# Changing a nanobody against tetraacyldisaccharide 4'-kinase

The target was tetraacyldisaccharide 4'-kinase from Vibrio ishigakensis, an enzyme of lipid A synthesis, possibly represented here by a single domain.

Target sequence: MAINLVTGEKKPVTELGTLAAIAAIGHPPRFFNTLEQMHAEVLVTKGFTDHKALSADDIKPLMKETQSLIMTEKDAVKCRDFAEDNWWYLPVSANISQENTKTVLDKINEVLKEYGS

Starting nanobody: QVQLVESGGGLVQAGGSLRLSCAVSGRILRNYALGWFRQAPGKEREFVATITWSEGKTLYADSVKGRFTISRDTAKNMVFLQMNSLKIEDTALYYCAVALNIPDDISELARFVQYWGQGTQVTVSS

Computed backbone of the complex, before any changes:
């Protein structure tokens, strides 16, 4: 289930229509692989290496031919102040429901190592 | 899912030429960058060349610029690396790769790679 950044509405990723997908995290391909496994209709992807790079100007051109935008939950925190009505994020709980227990534990440990908590 | 199959590697004398091919199965998004990396024994994998799928814009590592040419065939879903004036230092396992996009800093391209091929060996002899 994806969550709307503005309203908090929940929808399956497959019901969002055509998607632009972004991630500005330490390993961007992981998020995009998850969307593929969920059968999302992704038309354009953009990964970012710099945590400060996310702005409306960075994002709007990607959505020129898509109905909605989807991002990671972590990136959604960065975008709330300038989010638009068709911006969505994928929560960590939706990722867990798509993976077995071993994979989830390995993923959690990898994220904690990367971000130094 | 995208799968990558490299071919065209082999043994060649210094100064010779080889052409590598990468067949891409599955869906190639318009913003993807396709490319080649190589890894010699005991060394880290290094960037060789990349081409943007929709625009056909190319970038090369300094070590191969002027000698290698990357191209793509969008109708056949293929990427090619023409390697001319080969040197012993070009000996490596060559990987086809599909990246989400080209980052502003090309040195980070490997972190953007979503799919890797298994590699094809290029061996340059004196």
């Amino acid at each position: 289930m994806a969550i709307n950044l503005v309203t908090g509405e929940k929808k399956p990723v497959t019901e969002l229509g055509t998607l632009a997908a972004i991630a500005a995290i330490g390993h961007p391909p992981r998020f995009f692989n998850t969307l593929e496994q969920m059968h999302a209709e992704v038309l354009v992807t953009k990964g970012f290496t710099d945590h400060k790079a996310l702005s409306a100007d960075d994002i709007k051109p990607l959505m020129k031919e898509t109905q909605s935008l989807i991002m990671t939950e972590k990136d959604a925190v960065k975008c709330r102040d300038f989010a638009e009505d068709n911006w969505w994020y994928l929560p960590v709980s939706a990722n867990i429901s798509q993976e077995n227990t071993k994979t989830v534990l390995d993923k959690i440990n990898e994220v904690l190592k990367e971000y130094g908590s | 899912q995208v799968q990558l199959v490299e071919s065209g590697g082999g043994l060649v004398q210094a100064g010779g030429s080889l052409r590598l091919s990468c067949a891409v199965s599955g869906r190639i998004l318009r913003n993807y960058a396709l490319g080649w990396f190589r890894q010699a024994p005991g060394k880290e994998r290094e960037f060789v060349a990349t081409i943007t799928w929709s625009e056909g814009k190319t970038l090369y590592a300094d070590s191969v610029k002027g000698r290698f040419t990357i191209s793509r065939d969008t109708a056949k879903n293929m990427v090619f690396l023409q390697m001319n004036s080969l040197k012993i230092e070009d000996t490596a396992l060559y990987y086809c790769a599909v990246a989400l996009n080209i980052p502003d800093d090309i040195s980070e391209l490997a972190r953007f790679v979503q799919y890797w091929g298994q590699g094809t060996q290029v061996t340059v002899s004196s």

The site combined a helix carrying Pro28, Pro29, Phe32, Asn33 and Glu36 with a strand from Val44 to Phe48 and neighboring loops. Residues are numbered sequentially along each chain, not by an antibody scheme. All structures and binding outcomes here were computed, and none was measured.

## Trial 1: valine 113 to tryptophan

In the starting design, the first running best, CDR3 residue Val113 grazed target Pro29. Changing it to tryptophan lowered predicted affinity sharply. No reliable pose emerged, perhaps because the large ring crowded the loop.

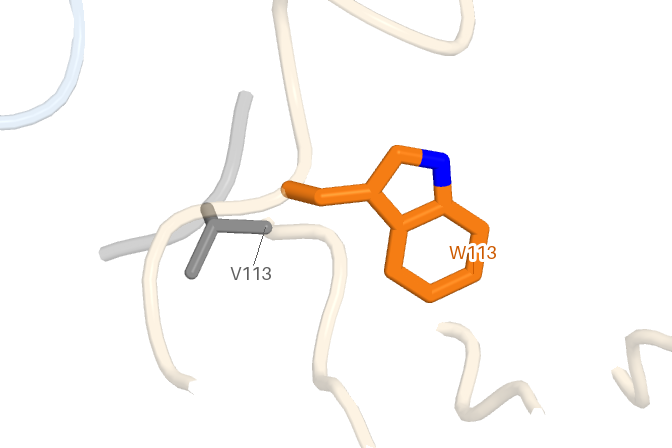
Valine 113 to tryptophan, with no target residue near enough to draw; close-ups show old side chains gray, new ones orange and target residues blue. The close-ups each come from a single predicted structure, whose polar contacts are dashed; a bond that most other predictions lack is treated as absent in the text.

## Trial 2: leucine 29 to phenylalanine, phenylalanine 112 to serine

Leu29 in CDR1 brushed target Val42, Leu43 and Thr45, while Phe112 in CDR3 lay against Gly47, Phe48 and Thr49. The pair made predicted binding much weaker. The model found no convincing pose. Losing the broad ring at 112 was a plausible cause, though untested alone.

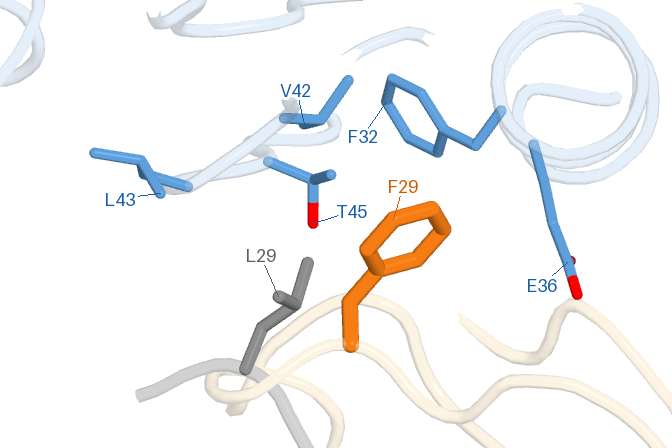
Leucine 29 to phenylalanine, with target Val42, Leu43 and Thr45.

## Trial 3: asparagine 31 to alanine, asparagine 101 to glutamine

Asn31 in CDR1 touched target Val44 and hydrogen-bonded to Thr45. Asn101 in CDR3 rested on Lys46 and bonded to the Gly47 backbone. With both changes, predicted binding was far down on the running best. The pose became uncertain, possibly because two links to the strand were disturbed together.

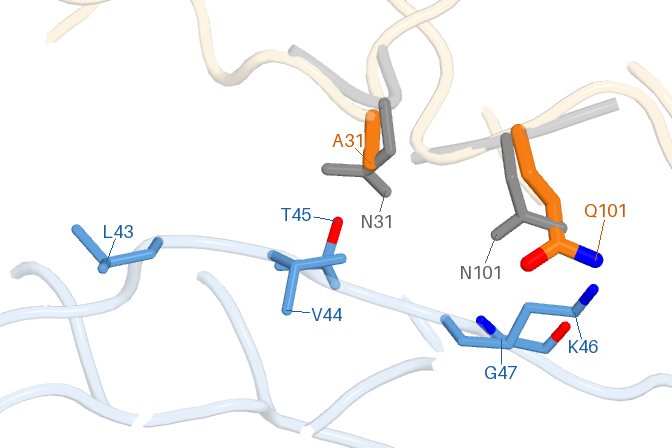
Asparagine 31 to alanine and asparagine 101 to glutamine, with target Leu43 through Gly47.

## Trial 4: asparagine 101 to aspartate

This trial changed only Asn101, the partner of target Lys46 and Gly47. With aspartate there, modeled binding went down steeply. No dependable pose remained. Aspartate matches asparagine in size but cannot donate a side-chain hydrogen bond, which the Gly47 backbone may have required.

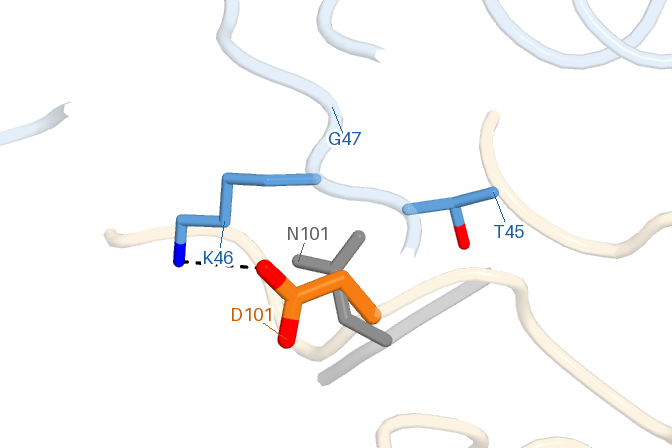
Asparagine 101 to aspartate, with target Thr45, Lys46 and Gly47.

## Trial 5: asparagine 31 to aspartate

Asn31 bonded to both the backbone and side chain of target Thr45. Versus the running best, the aspartate variant was predicted to bind worse. Its placement was uncertain; burying a charge against the strand may have been costly.

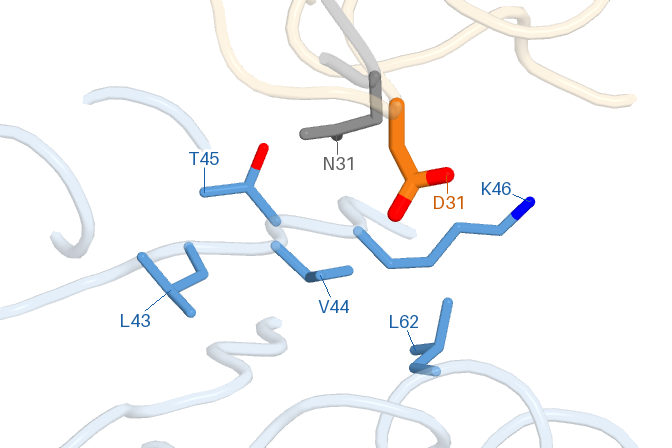
Asparagine 31 to aspartate, with target Leu43 through Lys46 and Leu62.

## Trial 6: leucine 100 to tyrosine, tyrosine 115 to leucine

In CDR3, Leu100 nestled among target Pro28, Pro29, Phe32 and Thr45, bonding to Thr45 through its backbone, and Tyr115 hydrogen-bonded to Glu36. Modeling suggested that the binder lost much of its affinity upon these changes. No pose was trustworthy. Added bulk at 100 or the missing hydroxyl at 115 could have been responsible.

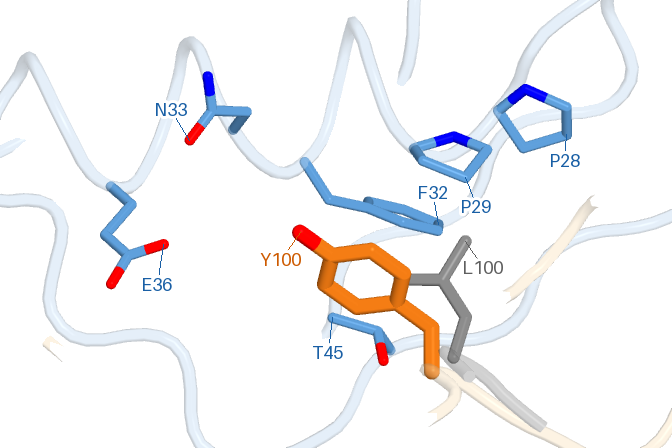
Leucine 100 to tyrosine, with target Pro28, Pro29, Phe32 and Thr45.

## Trial 7: asparagine 101 to arginine, glutamate 108 to arginine

Asn101 held the target strand at Gly47, while Glu108 in CDR3 only skimmed Thr49. The two arginines lowered predicted affinity greatly. The binder could not be placed reliably, perhaps because long, positive side chains fitted poorly near target Lys46.

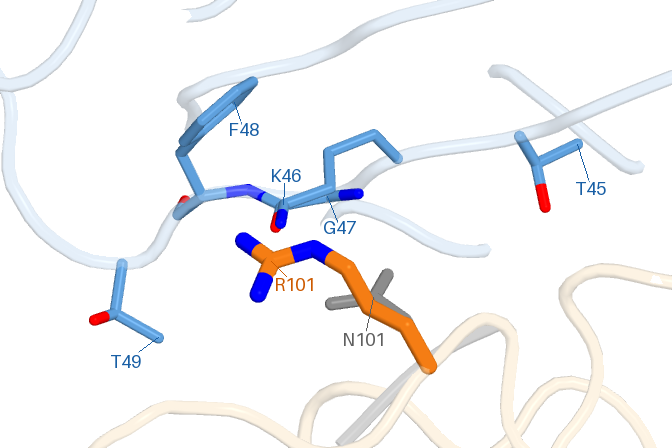
Asparagine 101 to arginine, with target Thr45 through Thr49.

## Trial 8: asparagine 31 to serine, leucine 100 to tyrosine

Asn31 and Leu100 both contacted target Thr45, with Leu100 also reaching the helix. These changes made predicted binding weaker. Ser31 kept the hydrogen bonds to Thr45. Tyr100 bonded to the Pro29 backbone but lost Pro28 and its own backbone bond to Thr45, suggesting that the ring shifted the loop.

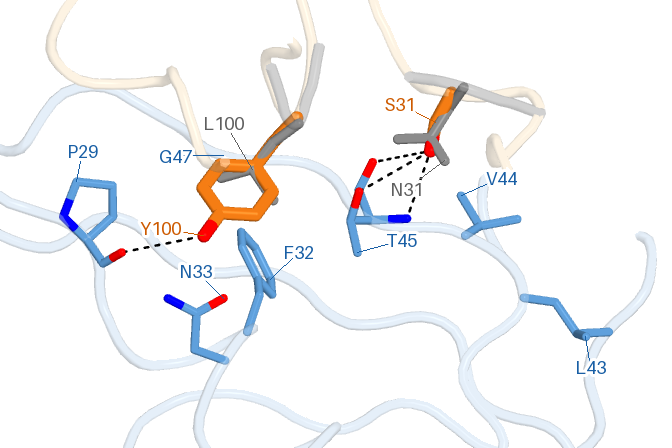
Asparagine 31 to serine and leucine 100 to tyrosine, with target Pro29, Phe32, Val44 and Thr45.

## Trial 9: leucine 100 to valine

Leu100 bridged the target helix and Thr45. With valine in its place, predicted binding was up on the running best, and the change was carried forward. Val100 touched only Phe32, but binder Arg30 gained contact with Val44 and a bond to the Leu62 backbone, while Asn101 settled against Gly47. The smaller side chain probably let neighboring residues seat better.

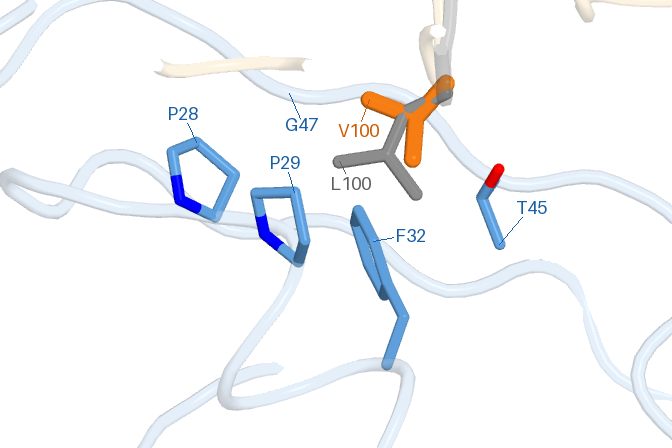
Leucine 100 to valine, with target Pro28, Pro29, Phe32, Thr45 and Gly47.

## Trial 10: arginine 27 to tryptophan, valine 100 to arginine

In the new running best, CDR1 residue Arg27 lightly touched target Val42 and Leu43, and Val100 leaned on Phe32. When both were changed, modeled binding fell a long way. No credible pose was found. A long, charged residue at 100 likely suited the nonpolar patch poorly, though the tryptophan may have contributed.

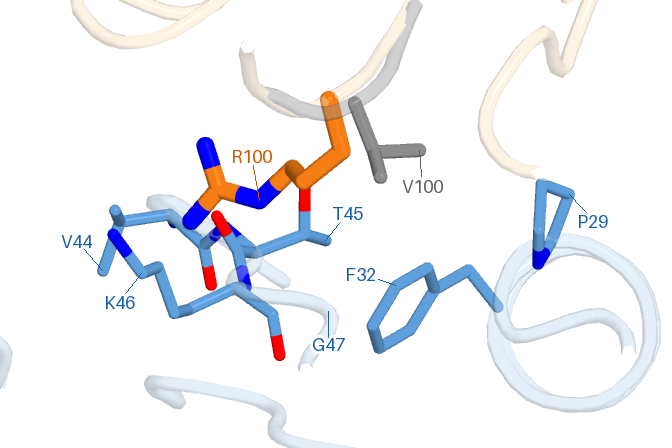
Valine 100 to arginine, with target Pro29, Phe32 and Val44 through Gly47.

## Trial 11: leucine 29 to valine, tyrosine 32 to isoleucine

In CDR1, Leu29 sat against target Leu43 and Tyr32 grazed Thr45. Versus the running best, this variant was predicted to bind worse. Val29 met Val44 instead, and Ile32 made no lasting contact. Binder Val100 gained Pro29, but Arg30 lost its bond to Leu62. The smaller residues may have supported CDR1 less well.

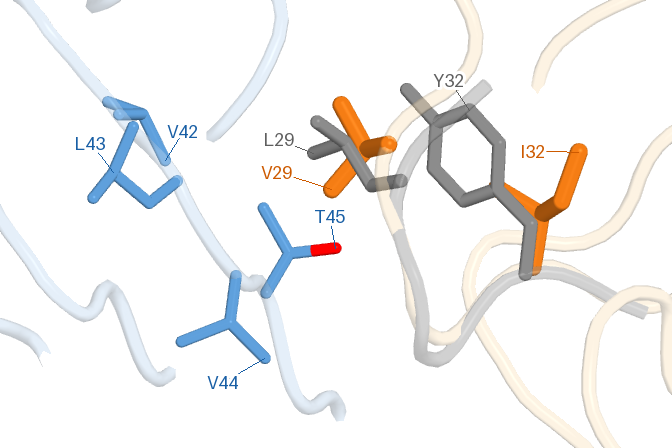
Leucine 29 to valine and tyrosine 32 to isoleucine, with target Val42 through Thr45.

## Trial 12: asparagine 101 to aspartate, alongside Val100

Asn101 now lay against target Lys46 and Gly47, still bonded to the latter's backbone. Modeling suggested a large loss of affinity upon the change to aspartate. The pose was again unresolved, so the nearby lysine apparently could not compensate for losing the neutral amide.

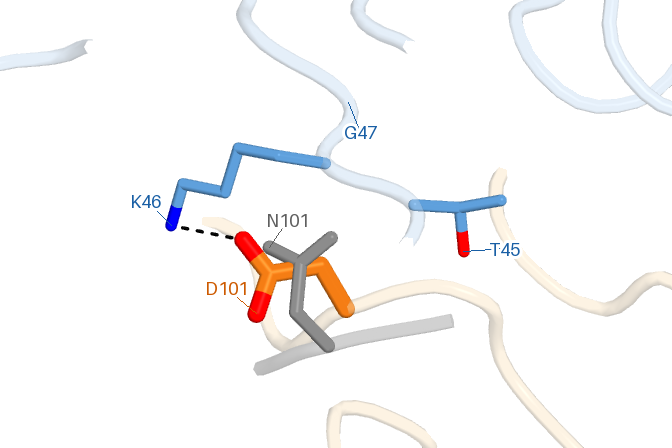
Asparagine 101 to aspartate, with target Thr45, Lys46 and Gly47.

## Trial 13: leucine 29 to phenylalanine, alanine 110 to leucine

Leu29 contacted target Leu43, while Ala110 in CDR3 had no consistent partner. The pair raised predicted affinity and joined the running best. Phe29 spread across Val42, Leu43 and Thr45, whereas Leu110 stayed out of steady contact. Binder Arg30 lost its Leu62 bond, and Asn31 lost Val44. Broader nonpolar packing was a likely reason for the gain, although an indirect effect of Leu110 remained possible. The result also cast more suspicion on Ser112 in trial 2.

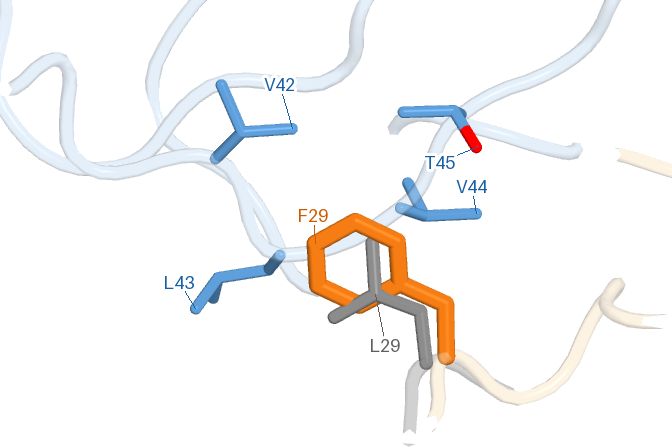
Leucine 29 to phenylalanine, with target Val42 through Thr45.

## Trial 14: arginine 27 to lysine, tyrosine 115 to lysine

Arg27 bonded to the target Val42 backbone and rested on Leu43, while Tyr115 bonded to Glu36. The two lysines made predicted binding weaker. Lys27 kept the bond but lost Leu43, and binder Arg30 left Val44. Lys115 formed no stable contact, suggesting that opposite charge alone did not secure Glu36.

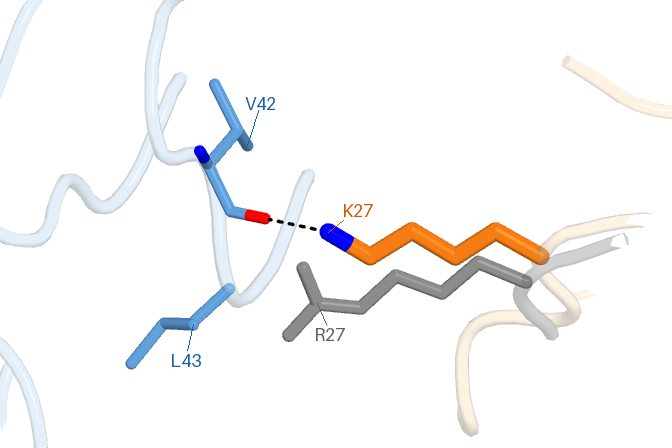
Arginine 27 to lysine, with target Val42 and Leu43.

## Trial 15: phenylalanine 112 to tyrosine, tyrosine 115 to phenylalanine

Phe112 covered target Pro28, Gly47, Phe48 and Thr49, and Tyr115 bonded to Glu36. With the hydroxyl moved from one ring to the other, predicted binding was far below the running best. Tyr112 traded packing on Phe48 and Thr49 for bonds to their backbone, Phe115 merely brushed Glu36, and binder Glu108 lost Thr49. The new bonds seemingly did not repay those losses.

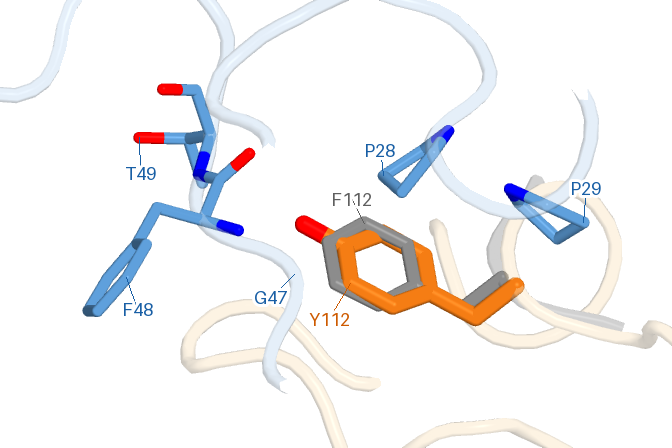
Phenylalanine 112 to tyrosine, with target Pro28, Gly47, Phe48 and Thr49.

## Trial 16: asparagine 31 to leucine, arginine 111 to asparagine

Asn31 by now only bonded to the target Thr45 backbone, and Arg111 in CDR3 bonded through its own backbone to His27. With these changes, modeled binding went up, and both were kept. Leu31 gave up the hydrogen bond and lay against Val44 and Lys46, while binder Arg30 lost Val44. Asn111 retained the His27 bond, which needed no particular side chain. Nonpolar contact at 31 may have explained the gain, but neither change was tested alone.

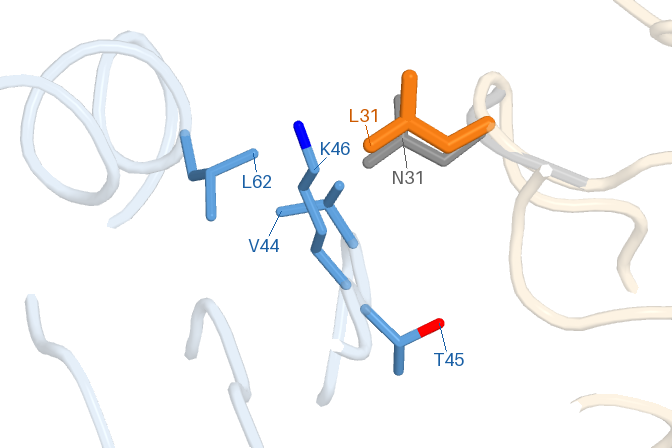
Asparagine 31 to leucine, with target Val44, Thr45, Lys46 and Leu62.

## What the target wants from a binder

The best design came from trial 16 and carried Phe29, Leu31, Val100, Leu110 and Asn111. It was predicted to bind far better than the start, with a confidently modeled interface.

Final nanobody: QVQLVESGGGLVQAGGSLRLSCAVSGRIFRLYALGWFRQAPGKEREFVATITWSEGKTLYADSVKGRFTISRDTAKNMVFLQMNSLKIEDTALYYCAVAVNIPDDISELLNFVQYWGQGTQVTVSS

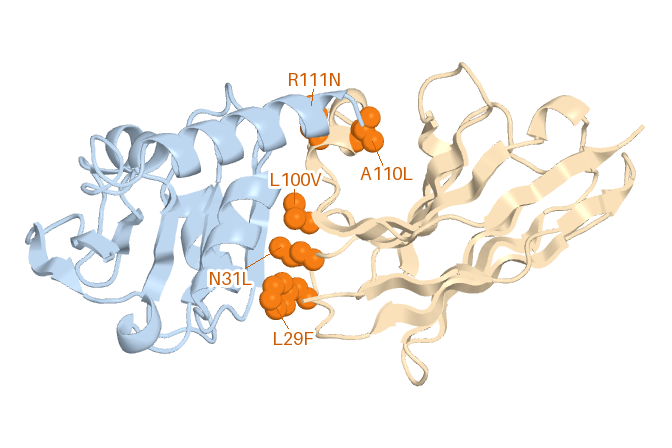
The final complex, with the target pale blue, the binder pale orange and side chains differing from the start as orange spheres.

The predictions favored nonpolar cover along the target strand and its flanks: binder Phe29 over Val42, Leu43 and Thr45, Leu31 over Val44 and Lys46, and Phe112 over Pro28 and Gly47 through Thr49. Against target Phe32, they favored a compact valine at binder position 100, the only gain traced to a single change.

Among polar contacts, they favored keeping binder Asn101 on the Gly47 backbone and Tyr115 on Glu36, although 115 was only changed in pairs. Binder Gln1 on Glu36, Gln114 on Pro29 and Asn33, and the backbone of 111 on His27 completed the interface.

The predictions disfavored aspartate at 31 or 101 and tryptophan at 113. On the weaker evidence of paired changes, they also argued against large residues at 100, longer ones at 101, and serine or tyrosine at 112.